Client: The target is a ketosteroid isomerase-related protein from Haladaptatus, and the stretch given here may be one domain of it. The binder is a 77-residue minibinder.
Target sequence: MNSEVVVRGYYDAIDAHDYETFEGLLTPDVVHERPDRTIEGRETLVTFMRDDRPNKQTTHEISEVAENGAKAVVEGRLLDSDGEQLFAFEDEFSIADGRIAKIRTRTR
Starting design: QEFIEAFVRLVRKGDKEFYEFLKEKLRKFYKEEFGEELSDEELDELVEKLKNPEEVRKAFKNPPFRSFFEIVLARLH

This is the structural model for those sequences.
Amino acid sequence: MNSEVVVRGYYDAIDAHDYETFEGLLTPDVVHERPDRTIEGRETLVTFMRDDRPNKQTTHEISEVAENGAKAVVEGRLLDSDGEQLFAFEDEFSIADGRIAKIRTRTR
Amino acid sequence: QEFIEAFVRLVRKGDKEFYEFLKEKLRKFYKEEFGEELSDEELDELVEKLKNPEEVRKAFKNPPFRSFFEIVLARLH
């Protein structure tokens, strides 16, 4: 499975609240470095996405995926329930054996 | 700035879960940055002020507040 398919699947699973699919896209020891915290471990990241976001009525809109080998850089924006931009982001993914091993997020 | 408008919309549209999240983040922020222990009533007043873009814009000029607003938005990602 190529890196673009995996990273697009990541956002689709979050937006669909499909946490079983989401979990399957991650390595067990995944690390998500983000502005608000660093999340370590697949179980913790799944719990964060399922339970710990204070508003889950959002959509990730992807404008660009630039992949190079085991890395993919995604540019996009998070939209609220009315489709209005909350913020723009850049996510850098590292892929190992077809699964996401690391995510580095910054707000744009 | 786009963050200011997005933050204000988020506060104005926020349900009870979001409001309690924001109040707790503000309580912690004021204690850590200013040494202030805000009451529940003071936090309610502060959240109401944050529905005003001019108030948020003024606070955004202060780097600790700017970082606070960015962290709040990032929590949704």
């Amino acid at each position: 499975m190529n890196s673009e398919v995996v990273v697009r699947g990541y956002y689709d699973a979050i937006d669909a609240h499909d946490y079983e699919t989401f979990e399957g896209l991650l390595t067990p020891d995944v690390v998500h470095e983000r502005p608000d915290r660093t999340i370590e471990g697949r179980e913790t990241l799944v719990t964060f996405m399922r339970d710990d976001r204070p508003n889950k009525q959002t959509t990730h809109e992807i404008s660009e995926v630039a992949e190079n080998g085991a890395k993919a850089v995604v540019e996009g924006r998070l939209l609220d329930s009315d489709g209005e931009q909350l913020f723009a982001f850049e996510d850098e993914f590292s892929i190992a054996d077809g699964r996401i091993a690391k995510i580095r997020t910054r707000t744009r | 700035q786009e963050f200011i408008e997005a933050f204000v919309r988020l506060v104005r549209k926020g349900d009870k879960e979001f409001y309690e999240f924001l109040k707790e983040k503000l309580r912690k922020f004021y204690k850590e940055e200013f040494g202030e222990e805000l009451s529940d009533e003071e936090l309610d007043e502060l959240v109401e002020k944050l529905k005003n873009p001019e108030e948020v814009r003024k606070a955004f000029k202060n780097p600790p507040f700017r970082s606070f607003f960015e962290i709040v938005l990032a929590r949704l990602h």
What does the binding site look like?

Consultant: The site mixes greasy and charged surface. The target's strands supply Leu78, Leu86, Phe87 and Phe89, along with His60, Asp91 and Thr105. Its loops add Pro35, Pro54 and Asn55, plus an acidic group of Asp80, Asp82 and Glu84. In the starting design, Arg9 and Lys13 on binder helix 1 pair with those acids, Phe18 and Phe21 on helix 2 rest against Pro54, and helix 5 runs past Pro35, Pro54 and Phe87. Every structure and every verdict on binding here is computed; nothing has been measured.

Client: Take helix 5 of the binder first. What does p.Arg75Asn do?

Consultant: Arg75 lies against the target's Phe48 and Pro54, and its side chain hydrogen-bonds to the backbone of Asp52. With the swap, predicted affinity increases, and the Asn75 design becomes the incumbent. Asn75 drops those contacts and hydrogen-bonds to the target's Asp36 and Arg37 instead. Probably a short polar side chain suits this charged pair.

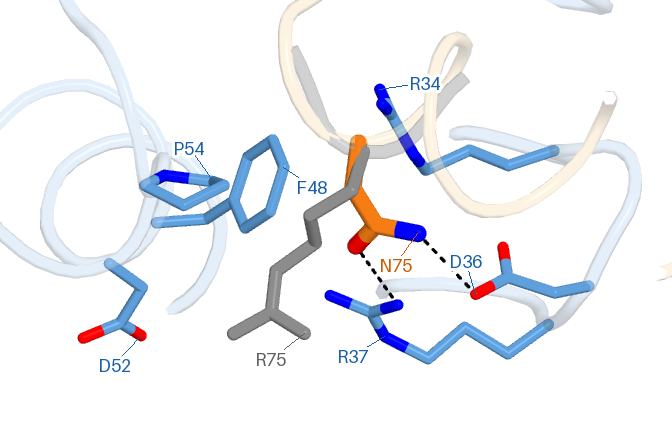
Close-up of p.Arg75Asn, with the old side chain in gray, the new one in orange and the target's Arg34, Asp36, Arg37, Phe48, Asp52 and Pro54 in blue. These views use one predicted model apiece and draw its polar contacts as dashes; the description keeps to bonds found in a majority of the models.

Client: The next candidate is p.Asp15Leu/p.Ala74Ile/p.His77Lys: one loop position, one on helix 5, and the binder's last residue.

Consultant: Asp15 only grazes the target's Pro54. Ala74 touches Pro35, and its backbone hydrogen-bonds to Arg34. His77 hydrogen-bonds to His60 and Asp91 and rests on Phe87, Phe89 and Thr105. The trio is predicted to boost binding and becomes the incumbent. Ile74 keeps the backbone bond and now covers Pro35, Asp36 and Phe87. Lys77 stays on the aromatic patch and forms a salt bridge with Asp91, while Leu15 merely brushes Asn55. The added hydrophobic cover and the new charge pair may both help, but the swaps are not separated.

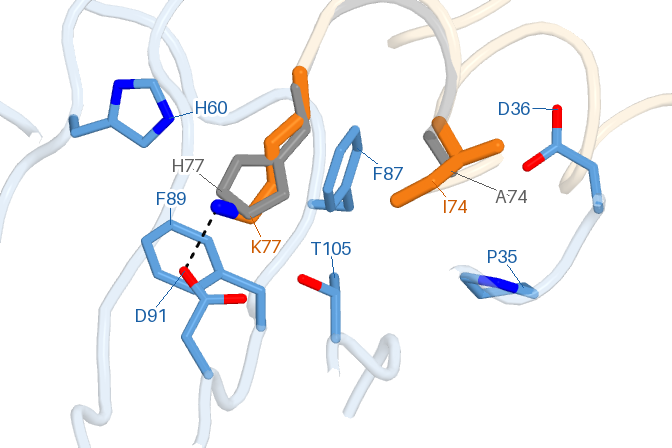
Close-up of p.Ala74Ile/p.His77Lys, with the target's Pro35, Asp36, His60, Phe87, Phe89, Asp91 and Thr105.

Client: What about p.Glu2Gln/p.Lys13Leu on helix 1, together with p.Phe21Leu on helix 2?

Consultant: Glu2 hydrogen-bonds to the target's Gln85, Lys13 bonds to Ser81 and pairs with Asp82, and Phe21 sits against Pro54. This candidate is predicted to diminish binding, so the incumbent stays. Gln2 and Leu21 keep their partners, whereas Leu13 loses both of its own and just reaches Asn55. That is the clearest change in contacts, but with three swaps at once it can't be named as the cause.

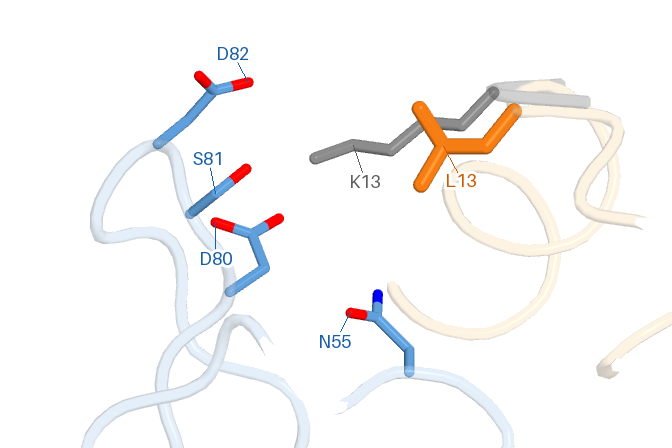
Close-up of p.Lys13Leu, with the target's Asn55, Asp80, Ser81 and Asp82.

Client: Now p.Glu2Asp/p.Ile74Gly/p.Lys77Arg, at the start of helix 1 and the binder's C-terminal end.

Consultant: In the incumbent, Glu2 bonds to the target's Gln85, Ile74 covers Pro35, Asp36 and Phe87, and Lys77 pairs with Asp91 over the aromatic patch. Predicted affinity decreases sharply, and the candidate is dropped. Asp2 loses Gln85. Gly74 retains only its backbone bond to Arg34. Arg77 keeps the Asp91 salt bridge and also reaches Leu78. One plausible contributor is that glycine has no side chain to cover the surface Ile74 covers.

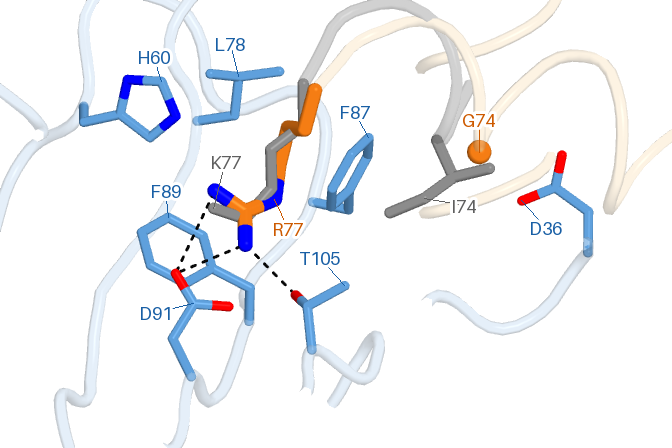
Close-up of p.Ile74Gly/p.Lys77Arg, with the target's Asp36, His60, Leu78, Phe87, Phe89, Asp91 and Thr105.

Client: And p.Arg9Lys/p.Phe18Tyr/p.Leu73Phe, spread over helices 1, 2 and 5?

Consultant: Arg9 pairs with the target's Asp80, lies on Glu84 and hydrogen-bonds to the backbone of Gln85. Phe18 rests on Pro54 and shares a backbone-to-backbone bond with it; Leu73 sits on Phe87. The trio is predicted to diminish binding by a large margin, and the incumbent holds. Lys9 pairs with Asp80, Asp82 and Glu84 but gives up Gln85. Tyr18 still meets Pro54 without the backbone bond, and Phe73 still meets Phe87. These changes look too modest to explain so large a drop.

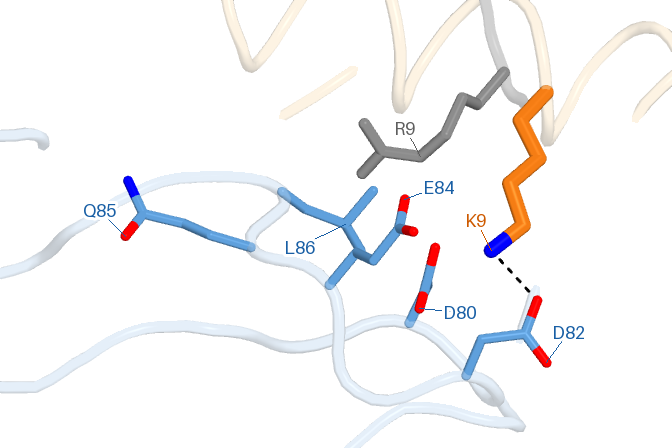
Close-up of p.Arg9Lys, with the target's Asp80, Asp82, Glu84, Gln85 and Leu86.

Client: What if a loop residue changes from charged to greasy, as in p.Glu36Ile?

Consultant: Glu36 has no lasting contact with the target. Predicted affinity is essentially unchanged, and the incumbent stays. Ile36 makes no lasting contact either, which fits a position outside the interface.

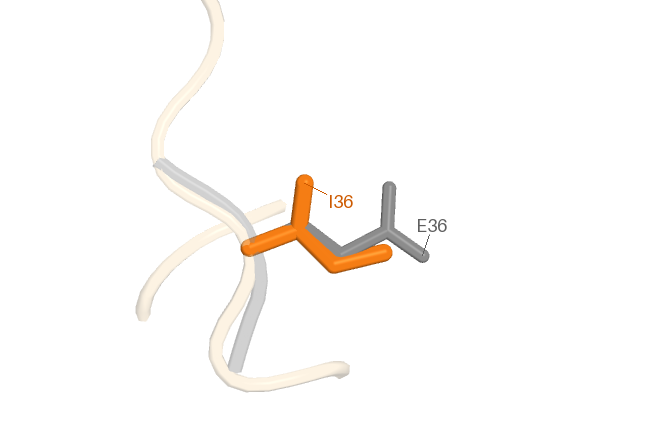
Close-up of p.Glu36Ile, where no target residue is close enough to be drawn.

Client: Consider p.Leu10Met/p.Ile74Val/p.Leu76Val, which exchanges hydrophobic residues on helices 1 and 5.

Consultant: Leu10 touches the target's Leu86, Ile74 covers Pro35, Asp36 and Phe87, and Leu76 rests on Pro54 and Asn55. The prediction barely moves, so the incumbent is kept. Met10 adds Asn55, Val74 trades Asp36 for Thr107, and Val76 holds the same two residues as before. All three positions stay hydrophobic, which may be why little changes.

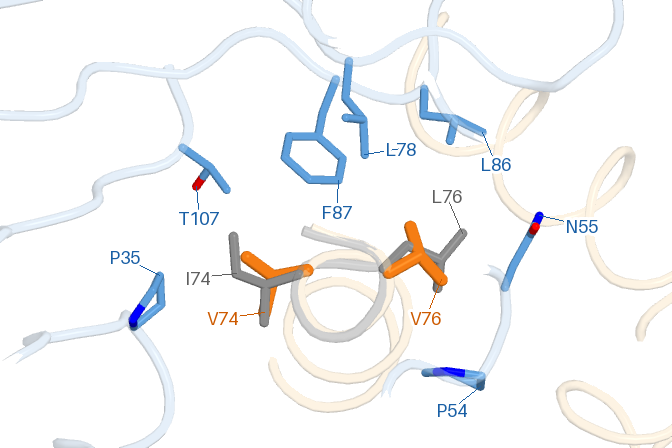
Close-up of p.Ile74Val/p.Leu76Val, with the target's Pro35, Pro54, Asn55, Leu78, Leu86, Phe87 and Thr107.

Client: How does p.Ile71Phe/p.Asn75Arg/p.Lys77Asn fare at the C-terminal end?

Consultant: Ile71 sits on the target's Asp36, Asn75 bonds to Asp36 and Arg37, and Lys77 pairs with Asp91 across the aromatic patch. Predicted affinity decreases, and the incumbent remains. Phe71 adds Pro35. Arg75 goes back to Phe48, Pro54 and the Asp52 backbone, as in the starting design. Asn77 bonds to His60 and touches Phe87, but loses Asp91. An uncharged side chain can't form that salt bridge, which may be part of the cost.

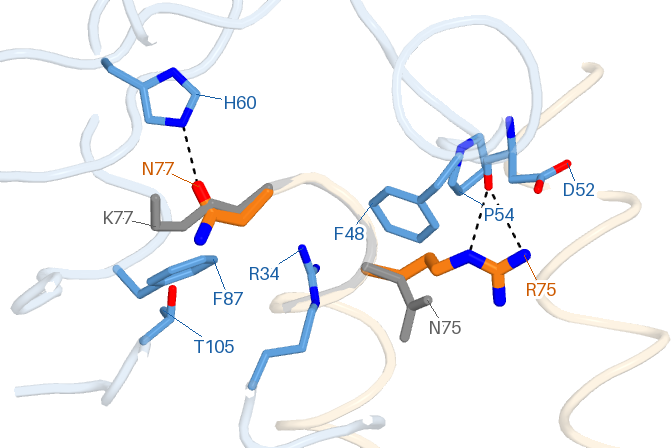
Close-up of p.Asn75Arg/p.Lys77Asn, with the target's Arg34, Phe48, Asp52, Pro54, His60, Phe87 and Thr105.

Client: On helix 1, what does p.Lys13Arg do alone?

Consultant: Lys13 bonds to the target's Ser81 and pairs with Asp82. The swap leaves predicted binding about level, and the incumbent stands. Arg13 keeps both partners and adds a salt bridge with Asp80. Since the positive charge is preserved, a small effect is unsurprising.

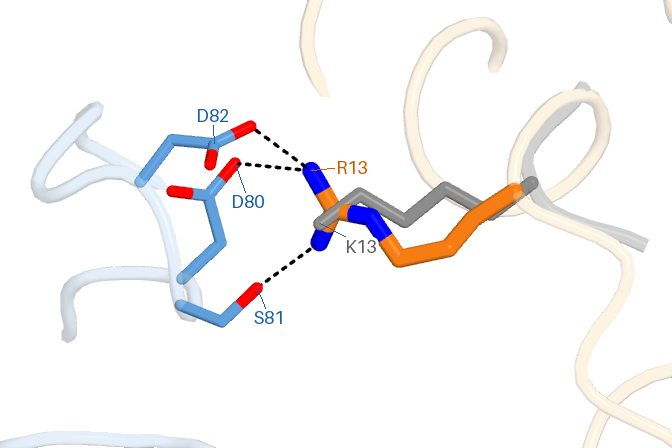
Close-up of p.Lys13Arg, with the target's Asp80, Ser81 and Asp82.

Client: Then p.Glu2Arg/p.Glu17Tyr/p.Ile71Leu, one swap on each of helices 1, 2 and 5?

Consultant: Glu2 bonds to the target's Gln85, Glu17 just grazes Pro54, and Ile71 rests on Asp36. The candidate is predicted to diminish binding, so nothing is carried forward. Arg2 now only skims Gln85, Tyr17 is still marginal at Pro54, and Leu71 gains Pro35. The contacts don't settle which swap is responsible.

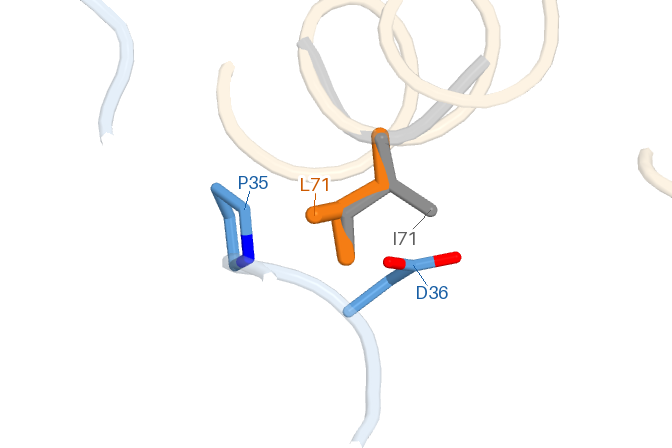
Close-up of p.Ile71Leu, with the target's Pro35 and Asp36.

Client: What about larger side chains, in p.Ala6Phe/p.Lys13Arg/p.Lys77Tyr?

Consultant: Ala6 touches the target's Leu86, Lys13 engages Ser81 and Asp82, and Lys77 pairs with Asp91 while lying on His60, Phe87, Phe89 and Thr105. Predicted affinity decreases heavily, and the incumbent holds. Phe6 spreads onto Glu84 and Gln85. Tyr77 hydrogen-bonds to Tyr10 and Asp91 and reaches His32 and Met49, but leaves Phe87. Arg13 is close to neutral alone, so suspicion falls on the other two swaps or on the combination. Tyr77 also lacks the charge to pair with Asp91.

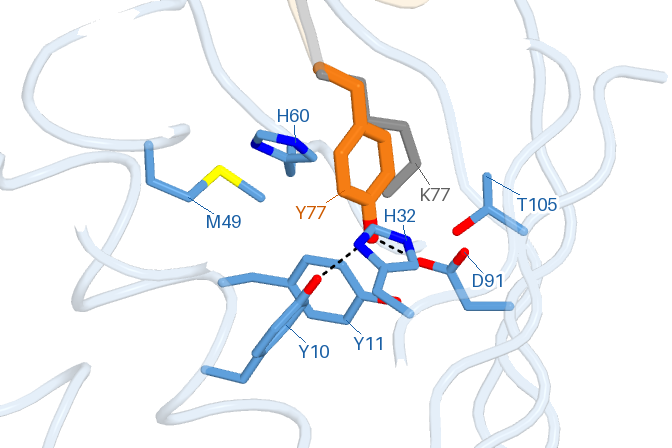
Close-up of p.Lys77Tyr, with the target's Tyr10, Tyr11, His32, Met49, His60, Asp91 and Thr105.

Client: Next is p.Glu17Lys/p.Phe21Trp on helix 2, with p.Glu70Ile on helix 5.

Consultant: Glu17 grazes the target's Pro54, Phe21 rests on that same proline, and Glu70 has no lasting contact. Together the swaps are predicted to boost binding, and this design becomes the incumbent. The side chain of Lys17 hydrogen-bonds to the backbone of Asp51, Trp21 stays on Pro54, and Ile70 just reaches Thr107. Tryptophan's larger aromatic surface may suit the proline, though the gain belongs to all three swaps.

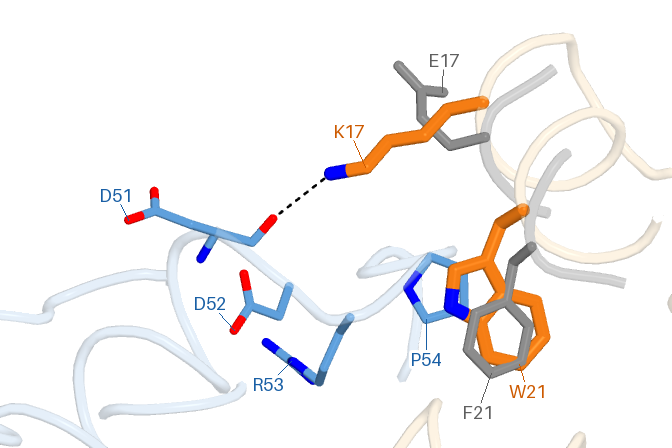
Close-up of p.Glu17Lys/p.Phe21Trp, with the target's Asp51, Asp52, Arg53 and Pro54.

Client: On that background, what does p.Leu10Asn/p.Ile74Trp/p.Asn75Phe do?

Consultant: Leu10 brushes the target's Asn55, Ile74 rests on Pro35 and Thr107, and Asn75 bonds to Asp36 and Arg37. Predicted affinity falls steeply, and the incumbent stays. Asn10 bonds to Asn55, and Trp74 spreads from Pro35 to Thr107 by way of Phe87. Phe75 turns to Phe48 and Pro54. Its side chain can't hydrogen-bond to Asp36 or Arg37, a likely part of the penalty.

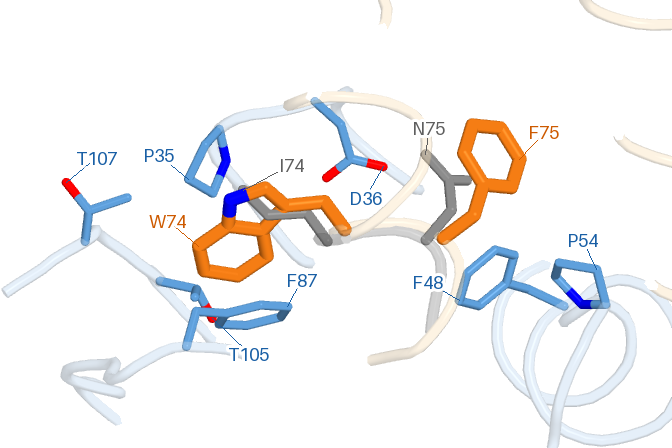
Close-up of p.Ile74Trp/p.Asn75Phe, with the target's Pro35, Asp36, Phe48, Pro54, Phe87, Thr105 and Thr107.

Client: And p.Lys17Tyr/p.Leu76Thr/p.Lys77Phe?

Consultant: Lys17 bonds to the target's Asp51 backbone. Leu76 rests on Pro54, Asn55 and Thr58, with a backbone bond to Arg53, and Lys77 pairs with Asp91. The candidate is predicted to diminish binding, and the incumbent remains. Tyr17 moves to Pro54, and Thr76 makes only glancing contacts. Phe77 covers the aromatic patch and Leu78 but has no charge for Asp91, which may offset the added cover.

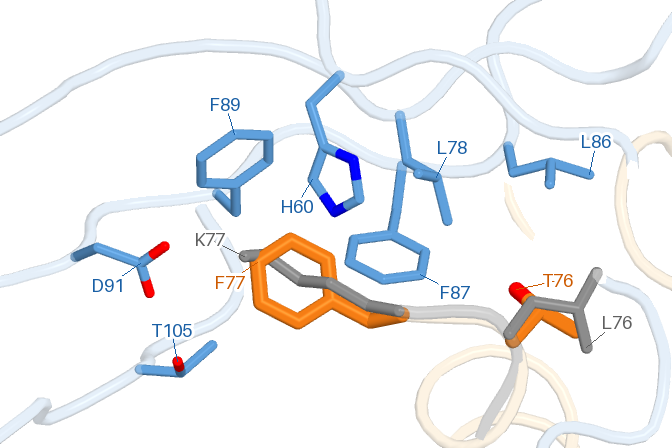
Close-up of p.Leu76Thr/p.Lys77Phe, with the target's His60, Leu78, Leu86, Phe87, Phe89, Asp91 and Thr105.

Client: What if the charge on helix 1 is reversed, with p.Lys13Glu alone?

Consultant: Lys13 pairs with the target's Asp80 and Asp82 and bonds to Ser81. Predicted affinity hardly shifts, and the incumbent is retained. Glu13 loses all three partners and bonds to Asn55. An acid near other acids would be expected to cost something, and the contacts don't fully explain why it doesn't. The salt bridges here may simply count for little.

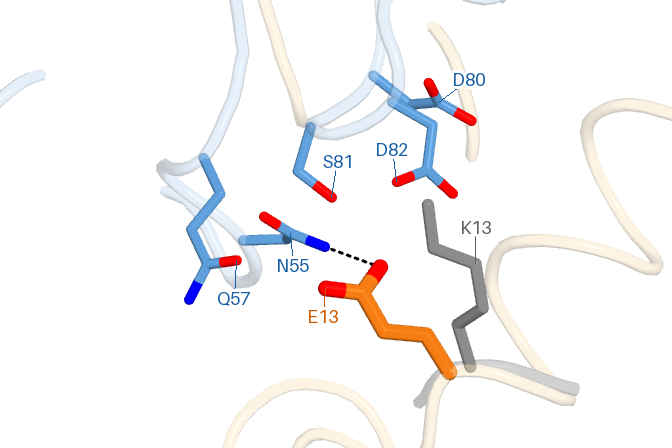
Close-up of p.Lys13Glu, with the target's Asn55, Gln57, Asp80, Ser81 and Asp82.

Client: Try p.Ile74Met/p.Leu76Ile/p.Lys77Arg, where each side chain keeps its general character.

Consultant: Ile74 rests on the target's Pro35 and Thr107, Leu76 on Pro54, Asn55 and Thr58, and Lys77 pairs with Asp91. The trio is predicted to diminish binding severely, so the incumbent holds. Met74 adds Phe87. Ile76 leaves Pro54 for Leu78 and Phe87 and loses its backbone bond to Arg53. Arg77 keeps the salt bridge, so a lost charge can't be the reason, and the contacts don't supply a clear one.

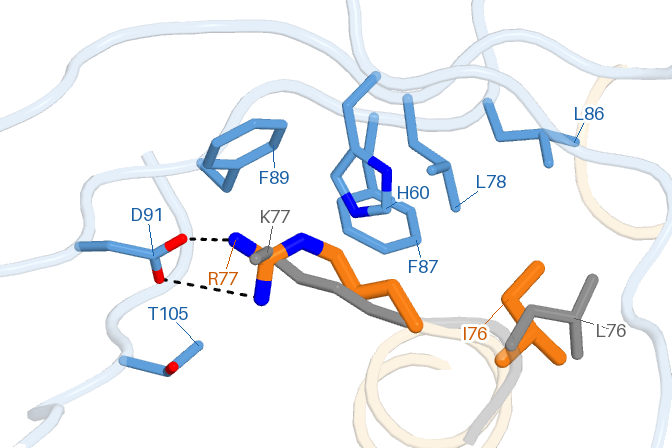
Close-up of p.Leu76Ile/p.Lys77Arg, with the target's His60, Leu78, Leu86, Phe87, Phe89, Asp91 and Thr105.

Client: What of p.Ile71Asn/p.Leu76Asn/p.Lys77Met in the same region?

Consultant: Ile71 sits on the target's Asp36, Leu76 on Pro54, Asn55 and Thr58, and Lys77 joins Asp91 and the aromatic patch. Predicted affinity decreases by a wide margin, and the candidate is set aside. Asn71 still touches Asp36, and Asn76 bonds to Asn55 but leaves Pro54. Met77 keeps the patch and loses the salt bridge. Replacing greasy Leu76 with a polar residue probably contributes.

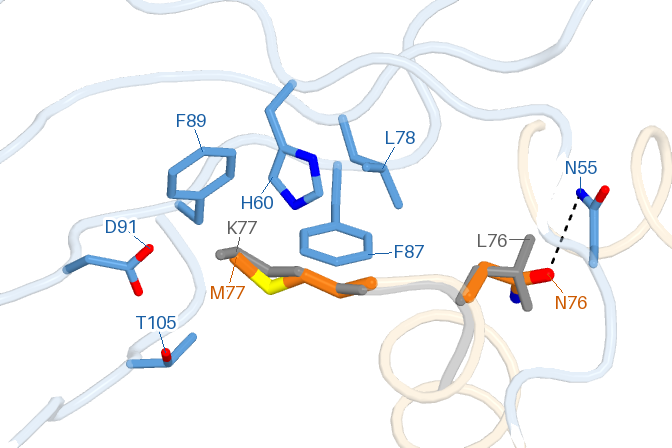
Close-up of p.Leu76Asn/p.Lys77Met, with the target's Asn55, His60, Leu78, Phe87, Phe89, Asp91 and Thr105.

Client: And p.Phe3Leu/p.Leu73Asn/p.Leu76Met, on helices 1 and 5?

Consultant: Phe3 rests on the target's Phe87 and Thr107, Leu73 on Phe87, and Leu76 on Pro54, Asn55 and Thr58. The candidate is predicted to diminish binding, and the incumbent stays. Leu3 only skims Phe87, Asn73 still touches it, and Met76 exchanges Pro54 for Leu86. Weaker hydrophobic cover of Phe87 is a reasonable suspect, though the swaps aren't separated.

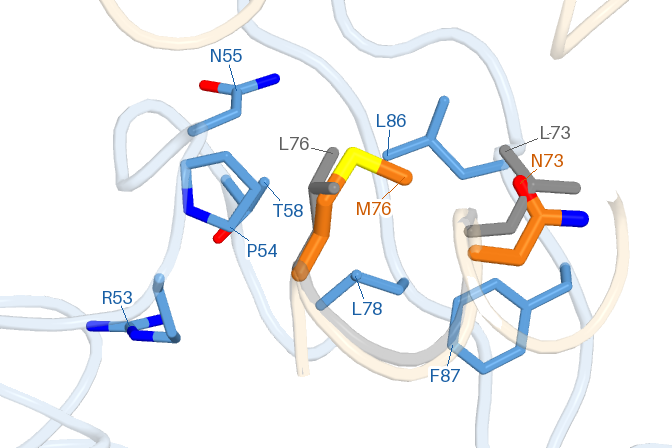
Close-up of p.Leu73Asn/p.Leu76Met, with the target's Arg53, Pro54, Asn55, Thr58, Leu78, Leu86 and Phe87.

Client: Which design comes out best overall?

Consultant: The one that gains Lys17, Trp21 and Ile70, on top of Leu15, Ile74, Asn75 and Lys77 from the earlier steps. Its predicted affinity is far above the starting design's, though whether it really binds is unknown.
Final design: QEFIEAFVRLVRKGLKKFYEWLKEKLRKFYKEEFGEELSDEELDELVEKLKNPEEVRKAFKNPPFRSFFIIVLINLK

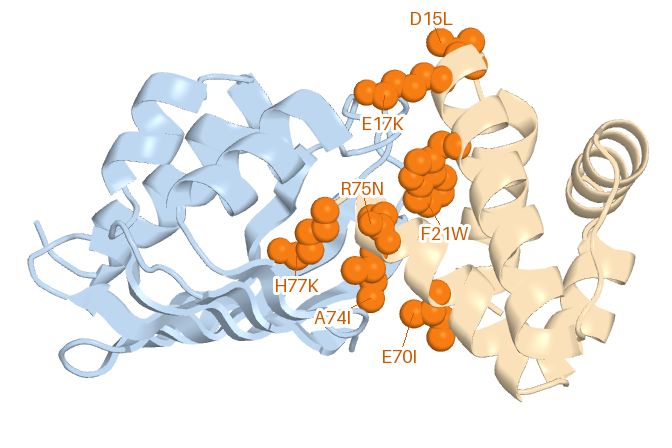
The whole final complex, with the target in pale blue, the binder in pale orange and the side chains that differ from the start as orange spheres.

Client: So what does this target want from a binder?

Consultant: The predictions favor a C-terminal end that is mostly hydrophobic, with polar groups at two points. At 75, a small polar residue suits the target's Asp36 and Arg37. Asparagine helps when tested alone, and the candidates with arginine or phenylalanine there both fall. At 77, lysine combines cover of the aromatic patch with a salt bridge to Asp91. Every candidate that replaces it does worse, including two with arginine, so charge alone isn't enough; but each also carries other swaps.

At 74, a mid-sized branched residue looks best: isoleucine, with valine tolerated. Glycine, methionine and tryptophan all appear in candidates that fall far. At 76, leucine or valine keeps hold of Pro54 and Asn55, while threonine, asparagine, isoleucine and methionine all sit in losing combinations. Leu73 and Phe3 cover Phe87, and Ile71 meets Asp36; no replacement tried at these three helps.

On helix 2, an aromatic at 21 faces Pro54, with tryptophan in a winning trio, and Lys17 reaches the Asp51 backbone. On helix 1, Arg9 is worth keeping for the acidic loop and Gln85, though its one replacement came with two others. Position 13 is forgiving, since arginine and glutamate each leave the prediction level.

What to avoid is bulk for its own sake. Several losing candidates touch more of the target than the incumbent does, so the predictions reward suitable chemistry at each position over sheer contact.